Side-chain edits in an antibody Fv against a PaaI family thioesterase

The target is a bacterial PaaI family thioesterase. Its site is mostly strands, bordered by loops and a helix, and mixes hydrophobic and charged side chains.

Target sequence: MARLNPQHIEAVIALINRGPFFEHLSMRVLELGPAHSLVEMEVGRKHLTPFGGLHGGAYAAVIDTAAYWSAYADLAEGVGLTTLDLRVDFLAPFQAGKIRVQGRCLRKGRTICLTEATAFDSENRQLAHGISKLMVLKKAQSIEDAVAFLGSAPLPPKFL

Starting Fv: VH: EVQLVESGAEVKKPGSSVKVSCKASGGTFSEDVLSWVRQAPGQGLEWMGRIIPIYGYTRYAQKFQGRVTITADESTSTAYMELSSLRSEDTAVYYCARLKGLQLNSDGDYWGQGTTVTVSS VL: QSALTQPASVSGSLGQSVTISCTGTSSGGGTVVADSWYQQHPGKAPNLMIYDTVRPSGVSNRFSGSKSGNTASLTISGLQAEDEADYYCSSLRPPARIVFGGGTKLTVL

Backbone model:
């Protein structure tokens, strides 16, 4: 049974946090592992609707990110994912500060991963919940594509 | 209500190892993020590392990488921290903690009572 | 490691307000800003006083947190004798690591 290499995960987190959309939204992945991710977004004025609340699209972006990366660690090396759908339920208003989003991979199928993510404020109030299906891609959108796009040293092997 | 109870004080010789336990109750131990934090006499707090028990998934502070091993036993809801190659500067109080900053859906921090480890000849 | 810088000590008189600062390093690819404040009395475990800018349940409303740039601040109003303690800021750093400031000793005069 292959073991997940912690050095690979560390390198992936460092790499993807340089992504342009992550920077644009002040969003970063704090952790990812088997069936699990943790993502943070620092909400400020740029994230707000004209009514002063956190934009539903910003909620969706961080929910999508947490769901996606909750499935990463369990994939075979060289395998990618693409999002098929995302549904978000908006449960409470939010205006500023940190939100933390826990992603969970509920089922890893041969072709489809079912994932969810839940967003919380600093008072541990649930702000939003999402469900997303991801399609497994055997020859596209692997982490190596991100290495090429963002530019980095080769990643350590994913499994030991 | 989460409670963390640590093992008792220890006196160790330089070069040996120590293993401190932290028994948790009142939480969902397997999915918790359990940390170890130490404090030498008259010094500040140092985060040493953490584990997520269900995954056996550890992270260590760079300072302790290679000397610290954190493990967990889900059947007894107990985490362990082992520090090897002890030196006199490892004399400290060792806390286990469930830190809100690493733990979603938590109403605050939970800390063990601390375990005093003294390293002397 | 001191990615977070606190004054070594501060003092204030009973009934006054005091503010403890915590300034993070902003060089490189990210800003370090403290997200938590702890109070520690001698011989006891630290107690979380502020997370982000929010008080956990059970913490007196005399304690408040704020942030500006890479500096977080803890303000204690209406100082009482029991507020005399050590205070630490901390920050989460990816991947999932915690860094503490060096600590500030508060003396109540």
């Amino acid at each position: 049974m292959a073991r997940l290499n912690p050095q690979h995960i560390e390198a992936v987190i460092a790499l993807i946090n340089r992504g342009p959309f992550f920077e644009h939204l002040s969003m970063r992945v704090l952790e990812l592992g088997p069936a699990h991710s943790l993502v943070e977004m620092e909400v400020g004025r740029k994230h707000l609707t004209p009514f002063g609340g956190l934009h539903g699209g910003a909620y969706a972006a961080v929910i999508d990110t947490a769901a996606y990366w909750s499935a990463y660690a369990d994939l075979a090396e060289g395998v990618g994912l693409t999002t098929l759908d995302l549904r978000v339920d908006f449960l409470a208003p939010f205006q500023a500060g940190k939100i933390r989003v826990q992603g969970r991979c509920l089922r890893k199928g041969r072709t489809i991963c079912l994932t969810e993510a839940t967003a919380f404020d600093s008072e541990n109030r649930q702000l939003a919940h999402g469900i997303s299906k991801l399609m497994v891609l055997k020859k596209a959108q692997s982490i190596e594509d991100a290495v090429a796009f963002l530019g980095s040293a080769p990643l350590p092997p994913k499994f030991l | 209500e989460v409670q963390l109870v640590e093992s008792g004080a220890e006196v160790k010789k330089p070069g040996s190892s120590v293993k401190v336990s932290c028994k948790a109750s009142g939480g969902t131990f397997s999915e918790d993020v359990l940390s170890w934090v130490r404090q030498a006499p008259g010094q500040g707090l140092e985060w040493m590392g953490r584990i997520i028990p269900i995954y056996g998934y550890t992270r260590y502070a760079q300072k302790f990488q290679g000397r610290v091993t954190i493990t967990a036993d889900e059947s007894t809801s107990t985490a362990y921290m082992e520090l090897s190659s002890l030196r006199s500067e490892d004399t400290a109080v060792y806390y286990c903690a469930r830190l809100k900053g690493l733990q979603l859906n938590s109403d605050g921090d939970y800390w063990g009572q601390g375990t005093t480890v003294t390293v002397s000849s | 490691q001191s990615a977070l810088t606190q004054p070594a000590s501060v003092s204030g008189s009973l009934g006054q307000s005091v503010t403890i600062s915590c300034t993070g390093t902003s060089s490189g690819g990210g800003t370090v800003v403290a997200d938590s404040w702890y109070q520690q009395h001698p011989g006891k475990a630290p107690n979380l006083m502020i997370y982000d800018t929010v008080r956990p349940s059970g913490v007196s409303n005399r304690f408040s947190g704020s942030k500006s740039g890479n500096t977080a601040s803890l303000t204690i109003s209406g100082l009482q004798a029991e507020d005399e303690a050590d205070y630490y800021c901390s920050s989460l750093r990816p991947p999932a690591r915690i860094v503490f400031g060096g600590g500030t000793k508060l003396t109540v005069l």

All structures and outcomes here are computed predictions, and none has been measured. H: and L: mark the binder's heavy and light chains, while target residues have no prefix. Numbering runs sequentially along each chain.

Initially, CDR-H2 lies along target residues E31 to H36, CDR-H3 reaches L38, R100 and F120, and the light chain meets E10, L30, K98 and the S122 loop. Each variant is built on, and compared with, the incumbent, the best design so far.

Do H:D32L and H:G101A make this Fv a weaker binder?

Prediction: No, a stronger one is expected. H:32, in CDR-H1, makes no lasting target contact before or after. H:101, in CDR-H3, keeps its backbone hydrogen bond to R100. Elsewhere, H:L104 gains packing against V101, and L:L92 against R100. The loops may settle better, though neither edit can be credited alone. Both carry forward.

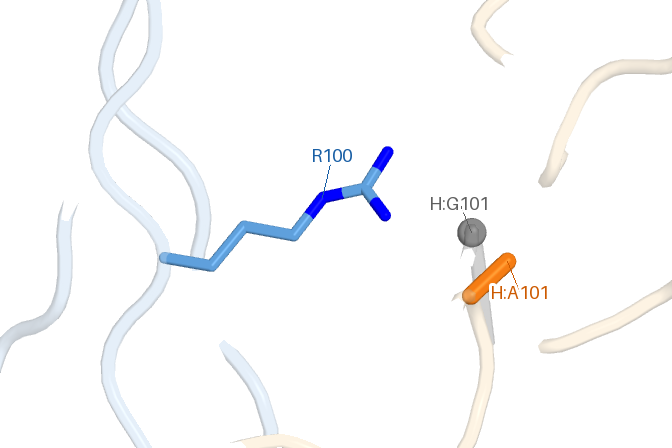
H:G101A beside R100, with the old side chain gray, the new one orange and the target blue. Throughout, dashed lines are the polar contacts of just the one model drawn; the text follows the consensus of the predictions, so the two can differ.

How does a variant with H:Y55F and H:A101P fare against the incumbent?

Prediction: It fares worse. H:55, in CDR-H2, still rests against P34, A35 and H36, and proline keeps the backbone bond to R100. However, H:K100 loses a hydrogen bond to N124, and H:N105 leaves F120. Rigid proline might distort CDR-H3, but its effect is not isolated.

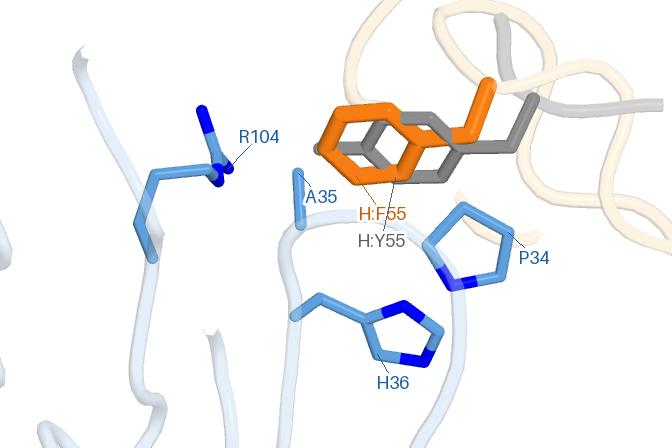
H:Y55F with P34, A35, H36 and R104.

Is the binder improved by H:Y55L with L:A96F?

Prediction: It appears not; modelled binding worsens sharply. L:A96, in CDR-L3, normally sits against E31 and shares a backbone hydrogen bond with L30, perhaps leaving little room for a ring. This variant cannot be placed reliably on the target, so contacts cannot show which edit is responsible.

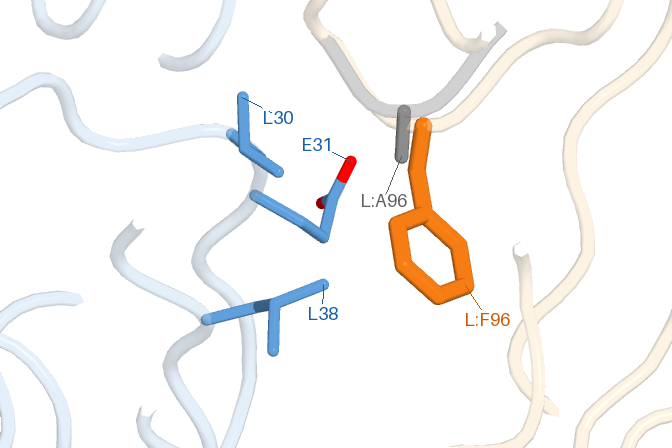
L:A96F with L30, E31 and L38.

Does H:D107A weaken the binder?

Prediction: Yes, computed binding is weaker. Aspartate and alanine alike only graze N124, so the contacts leave this CDR-H3 result unexplained.

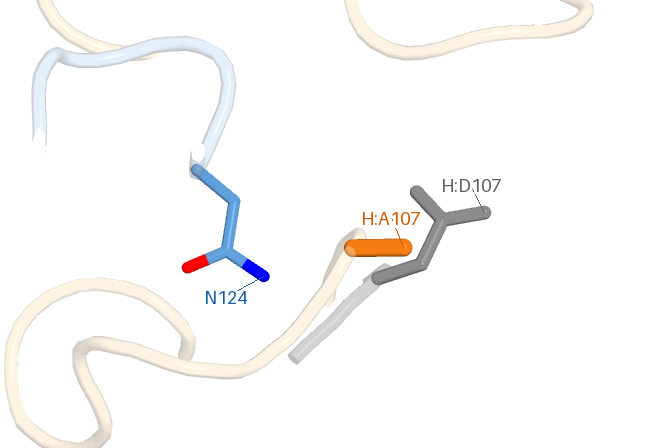
H:D107A beside N124.

How does L:V54N compare with the incumbent?

Prediction: It fares far worse. This CDR-L2 valine packs against S122 and E123. Asparagine retains only E123, and the bond from H:K100 to N124 disappears. A compact nonpolar side chain probably fits this loop better than an amide, which is costly to strip of water.

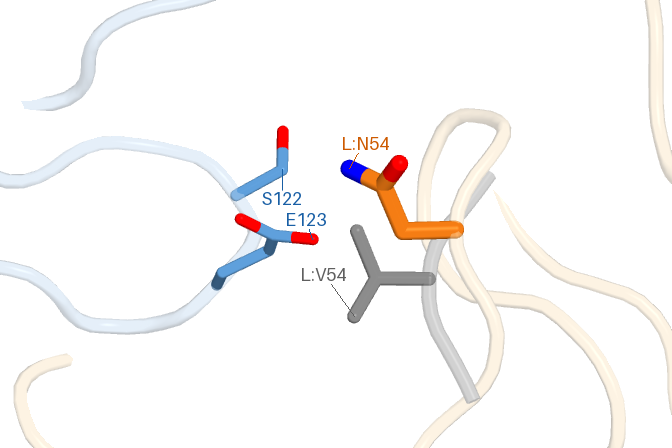
L:V54N with S122 and E123.

Is H:Y55F alone an improvement?

Prediction: Apparently not; predicted binding worsens. Both rings lie against P34, A35 and H36, so the contacts offer no explanation. Only the hydroxyl is removed, which suggests that it contributes, and that the earlier paired loss need not come from proline.

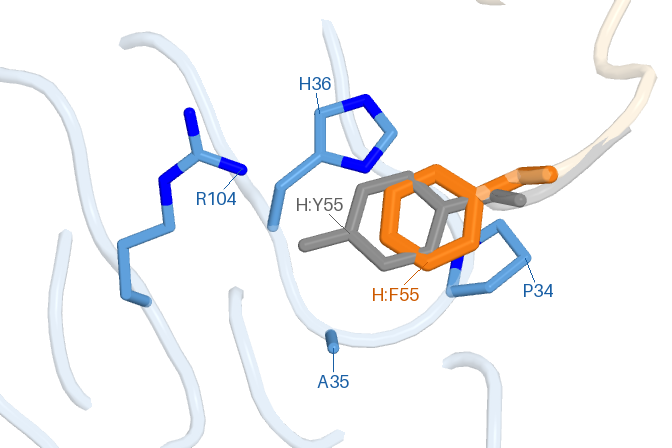
H:Y55F near P34, A35, H36 and R104.

Do H:S106M and L:D35Y make a weaker binder?

Prediction: Yes, much weaker in the model. H:106 keeps its backbone hydrogen bond to N124. In CDR-L1, L:D35 forms salt bridges with K98 and R100, whereas tyrosine finds no stable partner. L:L92 also leaves R100, although L:P95 gains I13. Lost charge pairing is a likely cause, but methionine may contribute.

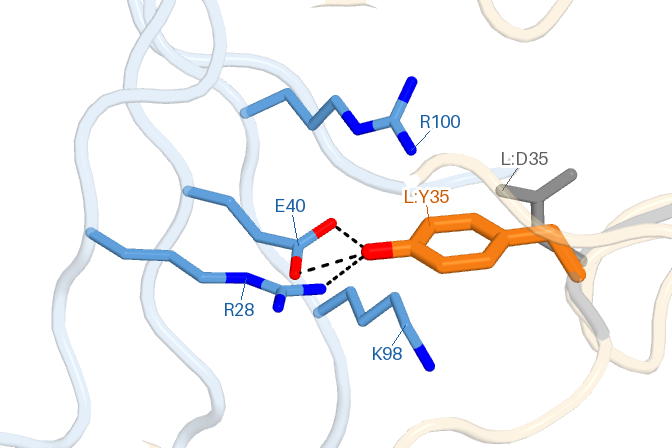
L:D35Y with R28, E40, K98 and R100.

How does the H:N105K variant fare?

Prediction: Far worse than the incumbent. Lysine keeps asparagine's contact with F120 and adds N124, while L:P95 gains I13. But H:I52 leaves H36, H:Y55 leaves A35, and H:Y57 loses its hydrogen bond to the L32 backbone. L:D52 also approaches the like-charged E42. The longer, positive side chain may shift the whole Fv.

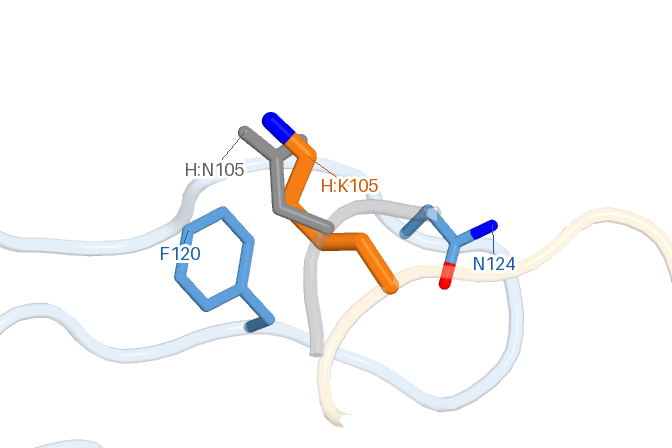
H:N105K with F120 and N124.

Is the binder improved by L:V54Q?

Prediction: It appears not; expected binding falls steeply. Glutamine holds E123 but loses valine's contact with S122, and L:L92 comes off R100. Amides of both lengths give up the same contact, supporting a preference for valine's shape or nonpolar surface.

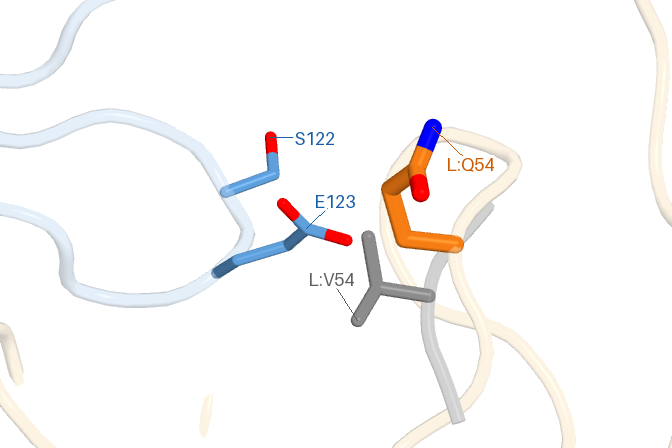
L:V54Q with S122 and E123.

Does H:L104H make the binder weaker?

Prediction: Yes, predicted binding is far weaker. This CDR-H3 leucine nestles among L38, R100, V101, Q102 and F120. Histidine adds a hydrogen bond to R100 but loses V101 and Q102, and L:L92 parts from R100. The new bond seemingly cannot repay the loss of snug hydrophobic packing.

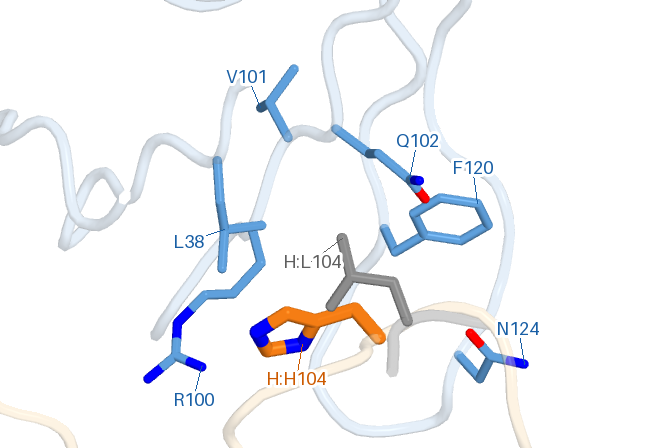
H:L104H among L38, R100, V101, Q102 and F120.

How does H:G56D fare against the incumbent?

Prediction: It fares better. Neither residue at this CDR-H2 position steadily touches the target, so direct contacts do not explain the gain. Loop shape or longer-range electrostatics could be involved. The edit joins the incumbent.

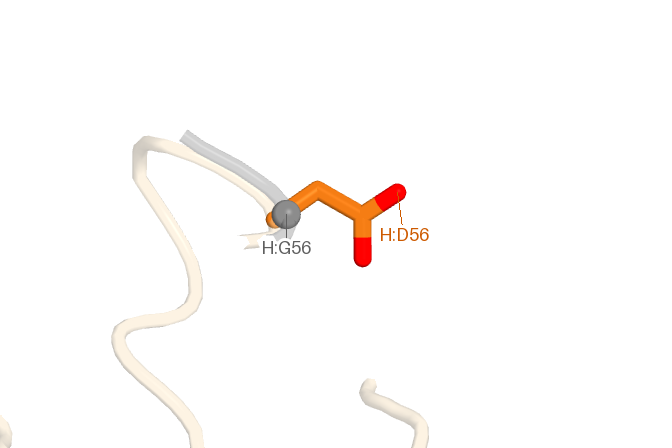
H:G56D, with no target residue near enough to draw.

Does L:R93Q improve the binder?

Prediction: It appears so. Arginine at this CDR-L3 position has no lasting target contact, and glutamine only brushes R28. Removing a positive charge near that target arginine may ease repulsion. This edit is kept.

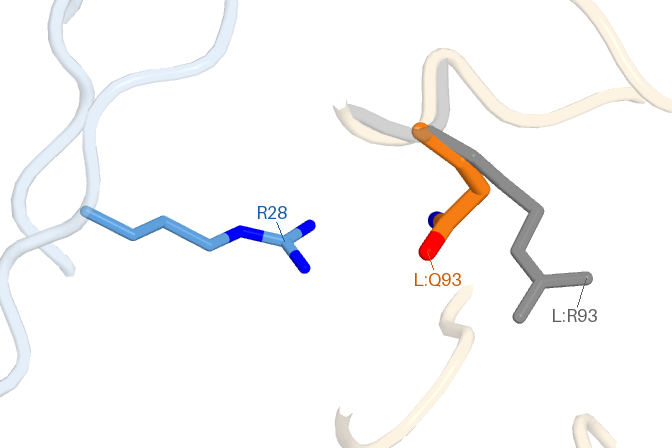
L:R93Q beside R28.

Is the binder weaker with H:Y55T?

Prediction: No, modelled binding is about unchanged, and the incumbent stays. Threonine keeps P34 while giving up A35 and H36, so the ring seems dispensable in this background. Threonine and tyrosine share a hydroxyl that phenylalanine lacks, which may matter, although neither shows a hydrogen bond to the target here.

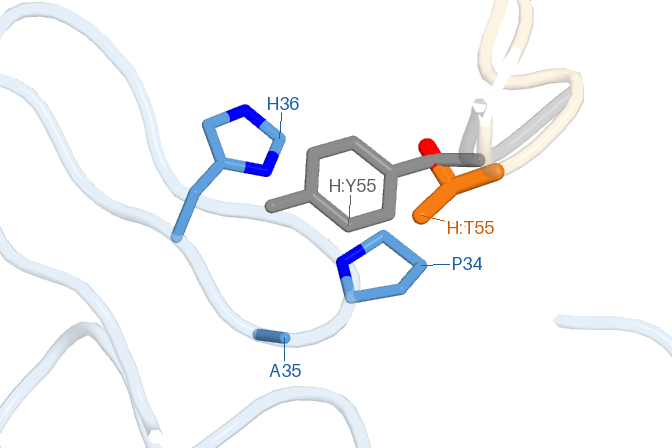
H:Y55T with P34, A35 and H36.

How does H:D107S with L:D35S compare?

Prediction: It fares worse than the incumbent. H:107 still just skims N124, while serine at L:35 reduces the K98 and R100 salt bridges to glancing contacts. That loss plausibly hurts, but replacing H:D107 with alanine is also unfavorable, so either edit could be responsible.

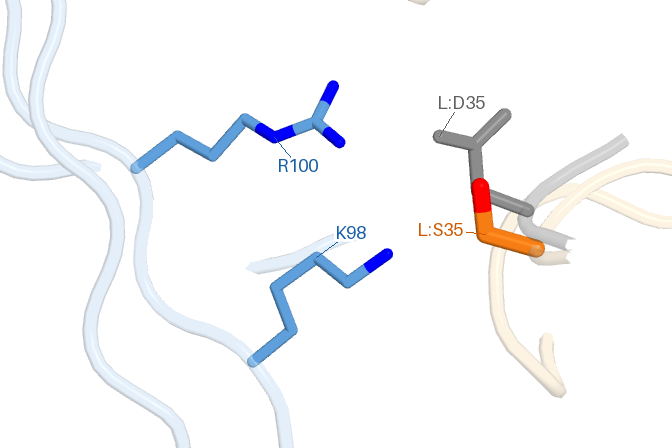
L:D35S with K98 and R100.

Is the binder improved by H:L104Y?

Prediction: It appears not; computed binding worsens. Tyrosine retains Q102 and F120 but loses L38, R100 and V101. Like histidine, this flat, partly polar ring seems to fit less well than branched leucine.

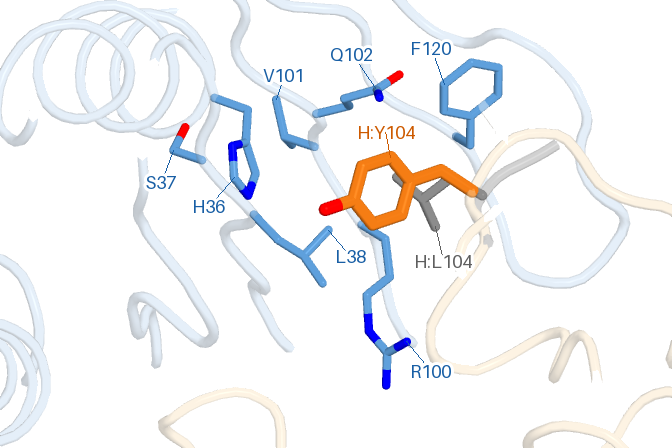
H:L104Y among L38, R100, V101, Q102 and F120.

The best design overall carries H:D32L, H:G56D, H:G101A and L:R93Q. It is predicted to bind far better than the start, with a confidently modelled interface.

Final Fv: VH: EVQLVESGAEVKKPGSSVKVSCKASGGTFSELVLSWVRQAPGQGLEWMGRIIPIYDYTRYAQKFQGRVTITADESTSTAYMELSSLRSEDTAVYYCARLKALQLNSDGDYWGQGTTVTVSS VL: QSALTQPASVSGSLGQSVTISCTGTSSGGGTVVADSWYQQHPGKAPNLMIYDTVRPSGVSNRFSGSKSGNTASLTISGLQAEDEADYYCSSLQPPARIVFGGGTKLTVL

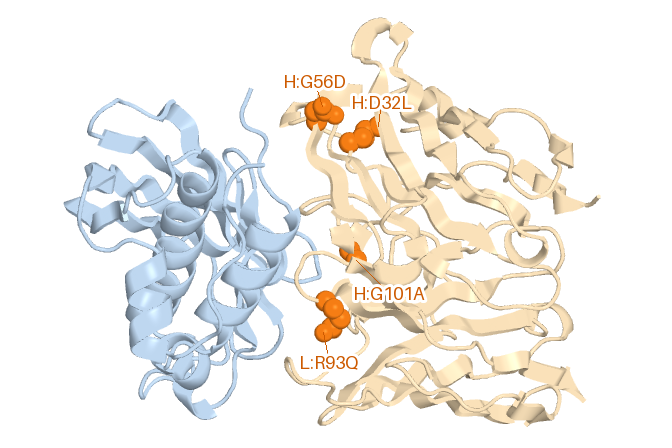
The final complex, with the target pale blue, the binder pale orange and side chains that differ from the start as orange spheres.

The predictions favor branched nonpolar side chains at two positions: leucine at H:104, against L38 and F120, and valine at L:54, against S122 and E123. They also favor asparagine at H:105, aspartate at H:107, and tyrosine or threonine at H:55. On evidence from paired edits only, they support aspartate at L:35, facing K98 and R100, and a small residue at L:96. Salt bridges from H:R50 and H:R59 to E31, and from L:R97 to E10, also support the modelled interface but are untested.

Away from the main side-chain contacts, the predictions prefer H:D56, L:Q93, and H:L32 together with H:A101. They disfavor polar rings at H:104, amides at L:54, lysine at H:105, alanine at H:107 and phenylalanine at H:55.